# Minibinder variants against a TonB C-terminal domain-containing protein

The target is a TonB C-terminal domain-containing protein from Alteromonadales.

Target sequence: MRLFGIIAILAILAGCKSTPMNVCKTYPGHYPANYTYVPDEIKPIVRIEPRYPKKAHENGVTGFAKLSYSVINGTVSNIKIIESSPTGVFDSVSISALQKWKYQDTFKNCVQYPKEYKLETQLDFNL

Starting binder: DEEYEFDSEDDLIDFLTELAKEQYIEIELSRDEDGELLRYYARNGKILVVYYDEDDEVYKAKWRS

The predicted pose of the binder on its target:
Amino acid sequence: MRLFGIIAILAILAGCKSTPMNVCKTYPGHYPANYTYVPDEIKPIVRIEPRYPKKAHENGVTGFAKLSYSVINGTVSNIKIIESSPTGVFDSVSISALQKWKYQDTFKNCVQYPKEYKLETQLDFNL
Amino acid sequence: DEEYEFDSEDDLIDFLTELAKEQYIEIELSRDEDGELLRYYARNGKILVVYYDEDDEVYKAKWRS
Repeated sequence: MRLFGIIAILAILAGCKSTPMNVCKTYPGHYPANYTYVPDEIKPIVRIEPRYPKKAHENGVTGFAKLSYSVINGTVSNIKIIESSPTGVFDSVSISALQKWKYQDTFKNCVQYPKEYKLETQLDFNL
Repeated sequence: DEEYEFDSEDDLIDFLTELAKEQYIEIELSRDEDGELLRYYARNGKILVVYYDEDDEVYKAKWRS
């Protein structure tokens, strides 16, 4: 029953929704003082493949979509198509997949840092 | 072994995100020829098999031993 899920979701959303969190205060004793973790290379920790558009698959159409996006609090936002070929064919499936990608939390002095990563990726579609 | 069910792809991804953070791993979800999500590997050699069950209308994740 989703009613139980609704109650739990509200509690989770209130605790997790876009408010900057200081993990050292939220979880006392779990983190070293001024906890900092920013890896040299920013990669997704969960990456989902886009669906192949049905009509493109049926017609043997291949191509790509190149996208720019932001990562804020480990989630993807502000997605834009930079370039795609054929025009418009792979755009929506690429956006749908990229919206679901997740990144590792990164911190400087116990707080999420940087507040925003600006990234680009290319998704290739081959049969 | 252990089996998990999710009503949506987003709920599945939230579960996998927590798992990836806890185990310091990267999870890539591929799609098969039917467009359904596929497995990932855990660092200790266990395989988590992920799929959509059409009969039950839920996403499932199951550890394979």

All structures and binding changes here come from a model's predictions, and none has been measured.

## Y4F

The starting binder is our template, the design that each variant is built on and compared with until a better one takes over. Its Y4, in the first strand, has no steady contact with the target. With Y4F, computed binding holds level. Phenylalanine stays clear of the target too, so the hydroxyl seems dispensable.

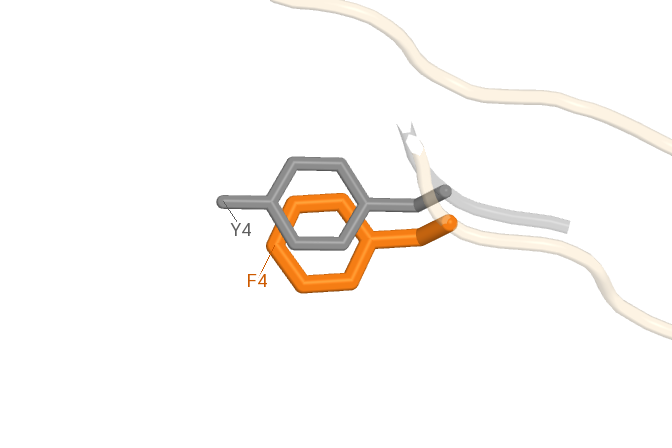
Y4F, with the old side chain gray and the new one orange; target residues, blue in these close-ups, are too distant to appear. These views use one predicted model apiece and draw its polar contacts as dashes; the description keeps to bonds found in a majority of the models.

## E9D, K21R and L29R

In the binder's helix, E9 touches target I48 and forms a salt bridge with K100, while K21 rests against target I45 and pairs with D105. L29, in the second strand, lies against target I48 and makes backbone hydrogen bonds with R47 and E49.

Computed binding goes down. D9 and R21 keep their salt bridges, but the binder shifts, R21 reaches target M21, Y27 and Y31, and the backbone bonds at binder positions 27 and 29 disappear. R29 now sits beside target R47, positive against positive. That is a plausible cause, though no replacement is isolated.

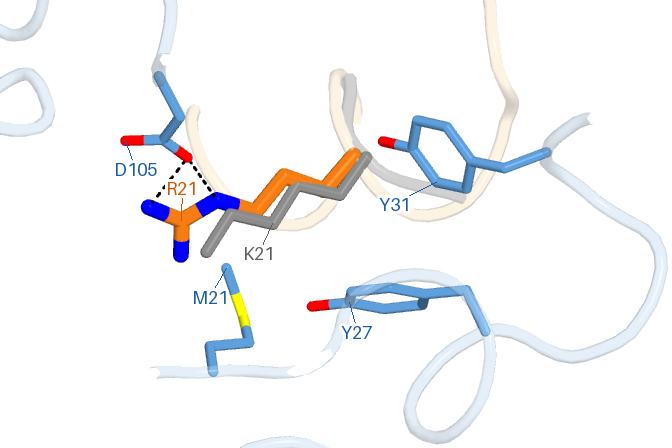
K21R with target M21, Y27, Y31 and D105.

## E26Y

Binder E26, in the loop before the second strand, only grazes target K43, P44 and I45. Tyrosine here leaves computed binding about where it was. The ring settles against target I45, but binder E9 loses its close packing with target K100, so the changes may offset each other.

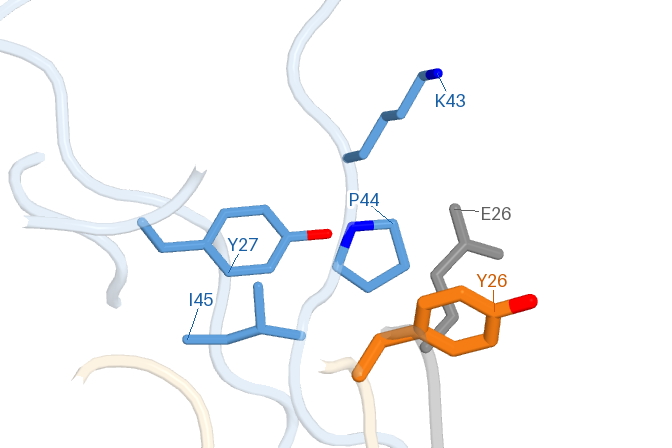
E26Y with target Y27, K43, P44 and I45.

## I27L, G35Y and L37I

Binder I27 pairs its backbone with target I45 and R47. In the third strand, the backbone of G35 hydrogen-bonds to target R51, and L37 touches target I48.

Computed binding goes down sharply, and the model cannot place the binder reliably. Glycine tolerates tight spaces and backbone angles that tyrosine cannot, which makes G35Y a suspect, but the altered branching at 27 and 37 could also contribute.

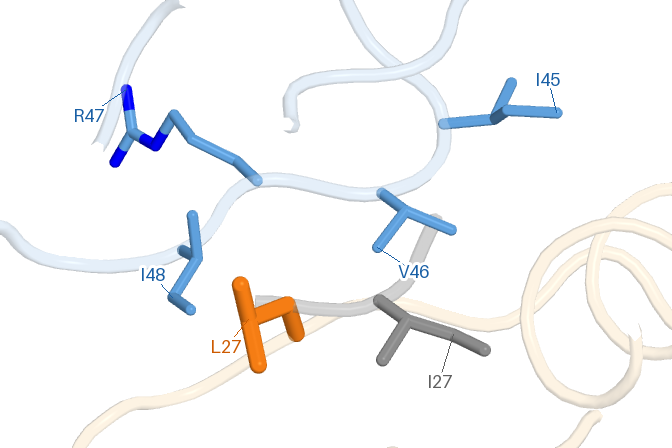
I27L, overlaid on the template's pose, with target I45, V46, R47 and I48.

## Y4F, E26Y and L38Q

Of these binder residues, only E26 reaches the target, and lightly; Y4 and the third strand's L38 make no lasting contact. Computed binding is essentially unchanged. In a shifted pose, Y26 lies against target P44, I45 and R47. Binder E9 gains a salt bridge to target R51, and binder I13 meets target I48 as E9 and R31 leave it. This looks like an even trade.

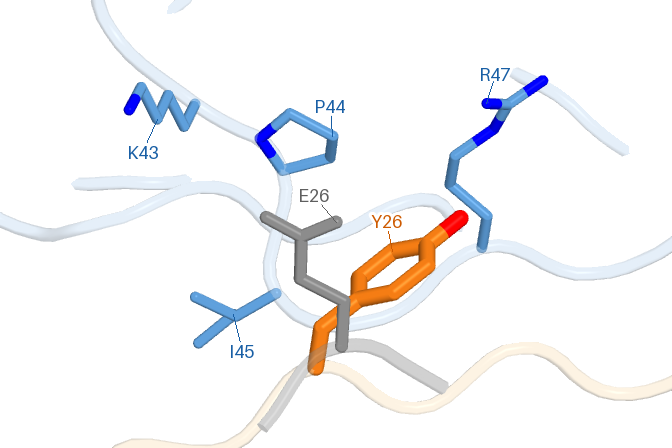
E26Y with target K43, P44, I45 and R47.

## E26Q, E28D and R31E

Alongside the loop's E26, this variant changes two residues of the binder's second strand. E28 forms a salt bridge with target R47. R31 hydrogen-bonds with target E49 and lies against I48, E49 and R51, despite sharing R51's charge.

Computed binding goes down. Q26 touches target P44 and I45, D28 keeps its salt bridge, and E31 makes one with target R51. However, the binder moves, position 31 loses its bonds to E49, and binder D10 loses its salt bridge to target K100. Matching charges apparently does not repay these losses, though the blame cannot be divided.

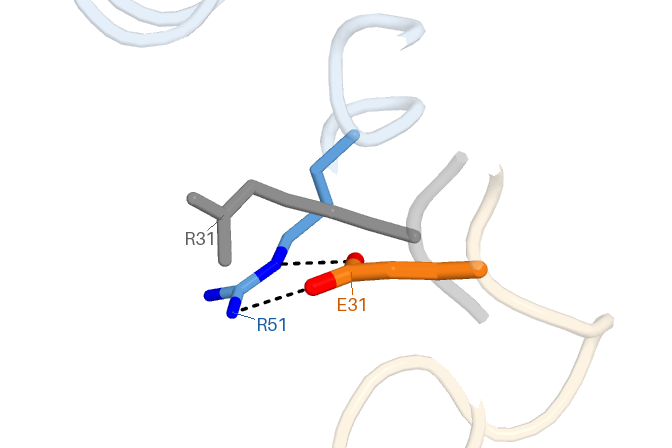
R31E with target R51.

## K21Y

Here the helix lysine that touches target I45 and pairs with D105 is replaced alone. The variant's computed binding goes down. Y21 touches target Y27, I45, D105 and F107 and bonds to D105's backbone, but the salt bridge is gone and the pose shifts. Lost charge may matter, yet the R21 variant kept it and also declined. Both larger residues reach toward target Y27 and Y31, perhaps pulling the helix out of position.

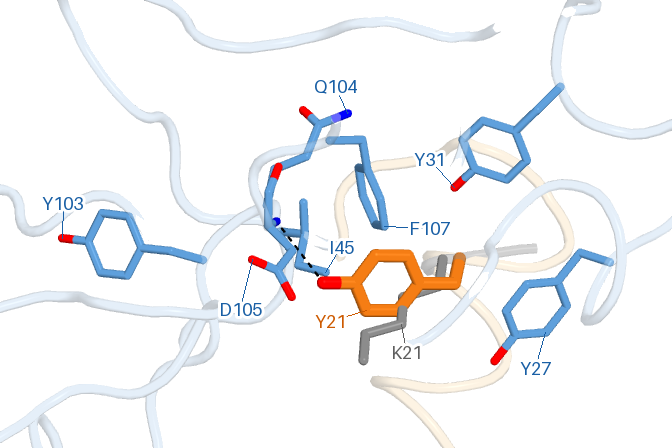
K21Y with target Y27, Y31, I45, Y103, Q104, D105 and F107.

## E28S

Binder E28 supplies the salt bridge to target R47. Serine makes no appreciable difference to computed binding. It hydrogen-bonds to the same arginine, suggesting that a polar partner is enough.

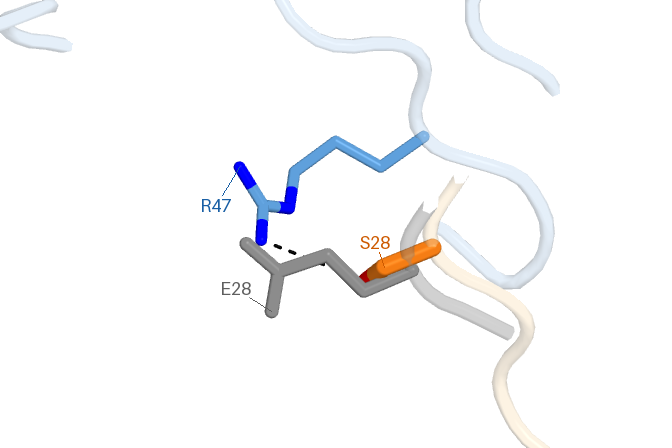
E28S with target R47.

## L29M

Binder L29 combines backbone pairing to target R47 and E49 with side-chain contact to I48. With methionine, computed binding goes down. Those contacts all survive, but binder E9 and R31 leave target I48, and the bridge from binder D10 to target K100 breaks. New contacts elsewhere, including binder I13 with target I48, do not compensate. Compact, branched leucine may support its neighbors better than a longer, flexible chain.

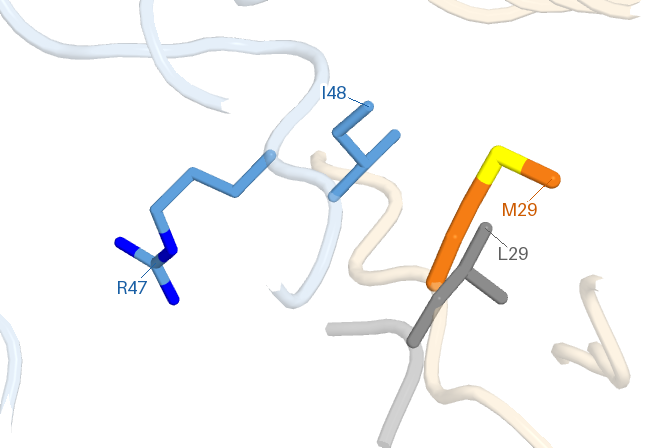
L29M with target R47 and I48.

## V49A

Binder V49 sits in the fourth strand and has no persistent target contact. Computed binding goes up with alanine, and this variant becomes the template.

A49 makes no contact either, but the pose adjusts. Binder E9 gains a salt bridge to target R51, I13 takes over from E9 and R31 against target I48, and binder Y24 meets target G29. The smaller side chain may let the binder settle differently. Much of this rearrangement also appeared with Y4F, E26Y and L38Q to no benefit, so contacts alone do not explain the gain.

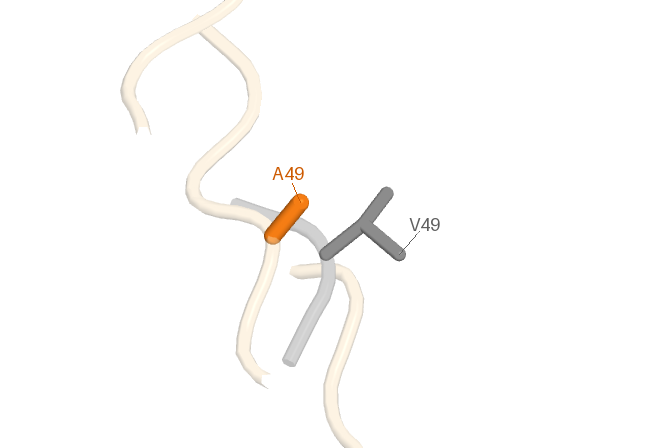
V49A, with no target residue near enough to draw.

## E26Y, Y41A and A42E

In the new template, binder E26 touches and hydrogen-bonds to target Y27, while Y41 and A42, in the third strand, have no steady target partners. Together these replacements send computed binding down. Y26 moves onto target K43, P44 and I45, and binder Y24 leaves target G29. Since E26Y was neutral earlier, I suspect that removing a ring at 41 or adding a charge at 42 disturbs the binder's own fold.

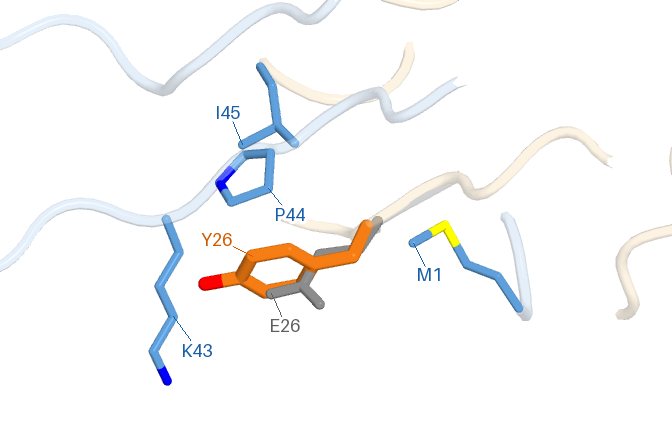
E26Y with target M1, K43, P44 and I45.

## I25M

The binder's loop residue I25 just brushes target Y27 and I45. Computed binding scarcely moves with methionine. M25 still only skims I45, and although the pose shifts and binder Y24 leaves target G29, neither change seems to cost much.

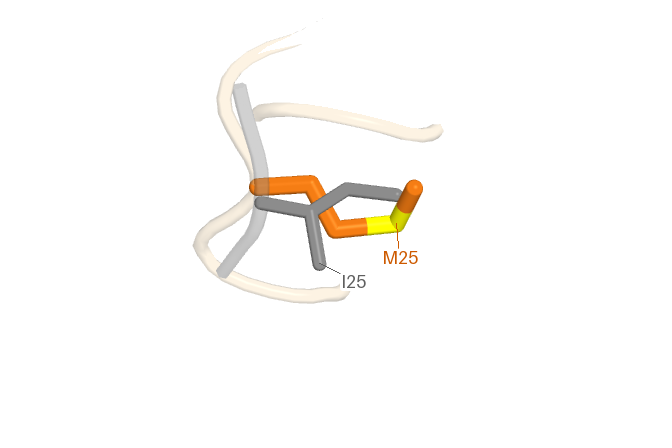
I25M, with no target residue in range.

## S30G

Binder S30, between L29 and R31, has only a glancing contact with target E49. On removing its side chain, computed binding goes down. The glancing contact remains, but the binder shifts and its E9 loses the salt bridge to target R51. Glycine favors strands poorly and probably loosens the segment that pairs with the target.

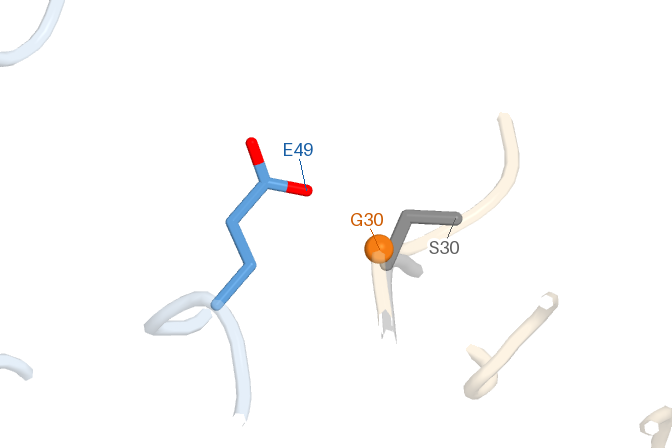
S30G with target E49.

## R31Q

In this template, binder R31 hydrogen-bonds with target E49 and lies along E49 and R51. Computed binding goes down when glutamine takes its place. Q31 retains only a bond to E49's backbone, and the shifted binder loses the salt bridges from E9 to target R51 and from D10 to target K100. As with R31E, relieving the like-charge pairing brings no net reward, so arginine's reach and hydrogen bonding seem to matter more.

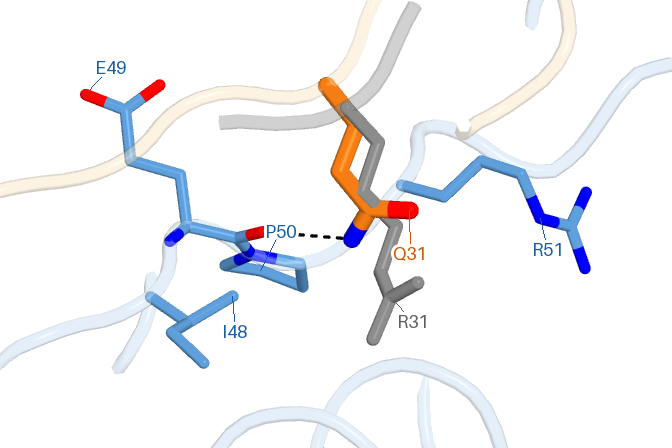
R31Q with target I48, E49, P50 and R51.

## I25M, E26Y and R39G

Binder I25 brushes target Y27 and I45, E26 bonds to target Y27, and the third strand's R39 has no steady contact. This time computed binding goes up, and all three replacements pass into the template.

The pose shifts, with Y26 against target K43 and I45, M25 skimming I45, and G39 making no contact. I25M and E26Y were each neutral alone, the latter on the starting binder. The gain could therefore come from R39G or from the combination, and the contacts do not say which.

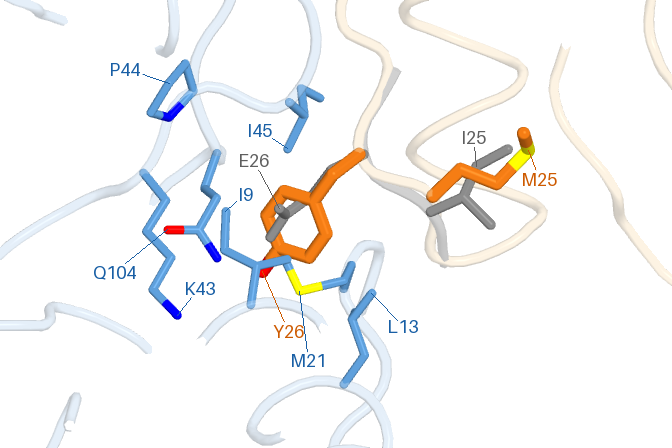
E26Y and I25M with target I9, L13, M21, K43, P44, I45 and Q104.

## Y4F, F6L and Y51W

Binder Y4 and F6, in the first strand, and Y51, in the fourth, all lack steady target contacts. Computed binding stays much the same, and the template is retained. The new residues also miss the target, and the fold presumably accommodates them.

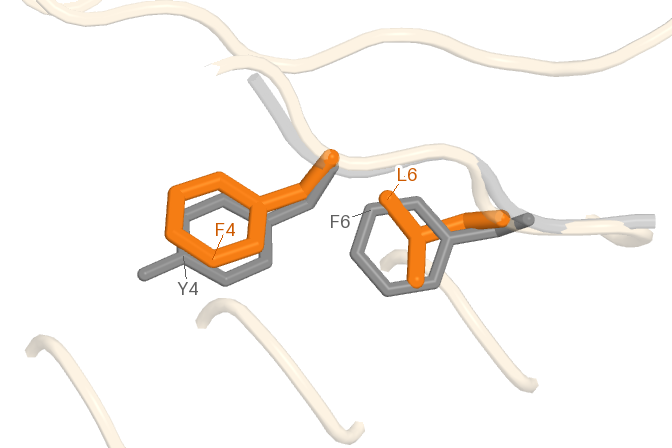
Y4F and F6L, with no target residue close by.

## D11E

Binder D11 lies in the helix but, unlike its neighbor D10, has no target partner. Lengthening it leaves computed binding level, so the template stands. Despite a shift in pose, E11 finds no partner either, as fits a conservative change outside the interface.

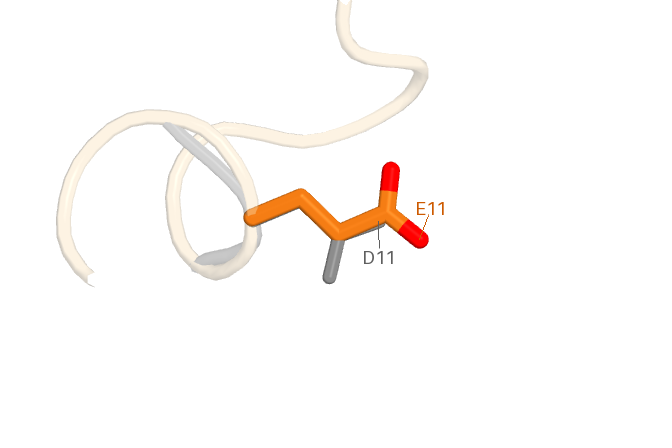
D11E, with no target residue within drawing distance.

## E18A, E22N and Q23R

These binder residues lie late in the helix, none in sustained contact with the target. Computed binding goes down. The pose shifts without the new side chains gaining partners, so contacts offer no explanation. The added net positive charge, or asparagine's weak preference for helices, could be responsible.

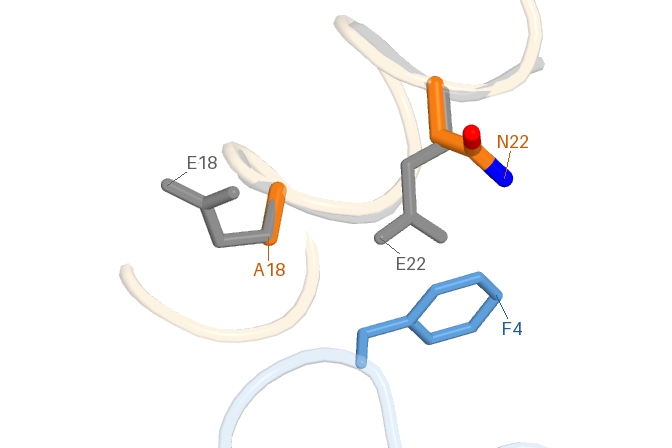
E22N and E18A with target F4.

## I13L, L29W and G35Y

Binder I13 nestles against target I48, K100 and K102. L29 pairs with the target strand and touches I48, and G35's backbone bonds to target R51.

Computed binding goes down steeply, leaving no trustworthy pose. Tryptophan may crowd a site where even methionine was unfavorable. G35Y also figured in the other steep drop, but neither variant isolates it.

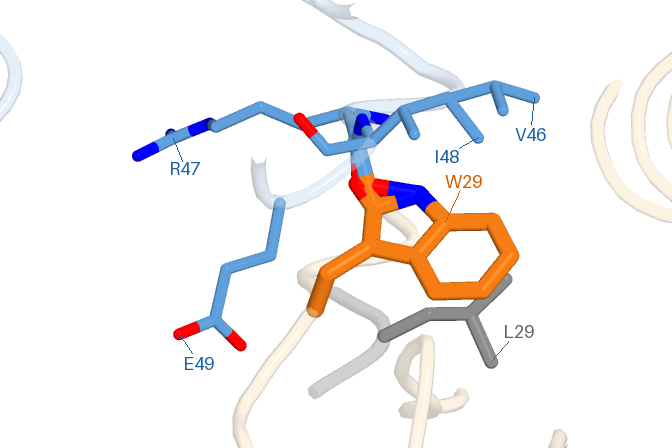
L29W with target V46, R47, I48 and E49.

## What the target wants from a binder

The best design carries I25M, E26Y, R39G and V49A. Its computed binding is far above that of the starting binder, and its interface is predicted with confidence.

Final binder: DEEYEFDSEDDLIDFLTELAKEQYMYIELSRDEDGELLGYYARNGKILAVYYDEDDEVYKAKWRS

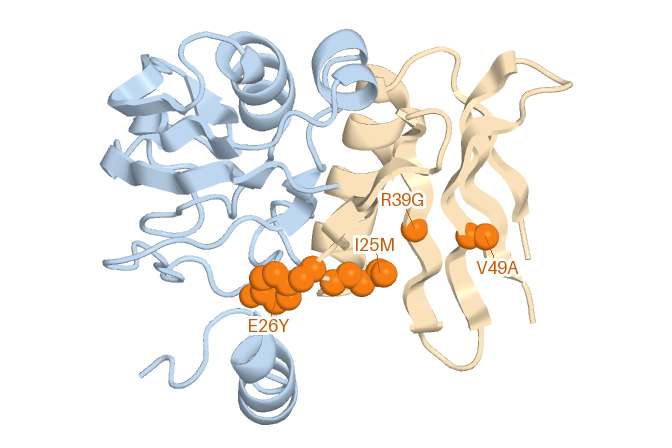
The final complex, with the target pale blue, the binder pale orange and the changed side chains as orange spheres.

The predictions favor a binder strand that pairs, through the backbone of I27 and L29, with target I45, R47 and E49. Hydrophobic side chains cover the target's isoleucines: binder I13, L29 and L37 meet I48, while A20 and Y26 meet I45. Leucine is the preferred residue among those tried at 29, and position 26 accepts either glutamate or an aromatic ring.

Around this core, the modelled interface matches charges. Acidic binder residues E9, D10 and E36 engage target K100 and R51 between them, and every variant that loses the bridge from D10 to K100 fares worse. Binder I13 and T17 lie against target K102, and lysine at 21 serves both target I45 and D105. Position 28 can be acidic or simply polar for target R47, while 31 favors arginine for target E49, even with R51 nearby.

The predictions argue against glycine at binder position 30, larger residues at 21 and, less certainly, bulk or positive charge at 29 and tyrosine at 35. Extra contacts alone do not reliably raise computed binding. Both gains include a smaller side chain away from the interface, at 49 or 39, but only V49A is isolated, and the variant containing Y41A warns against making that a rule.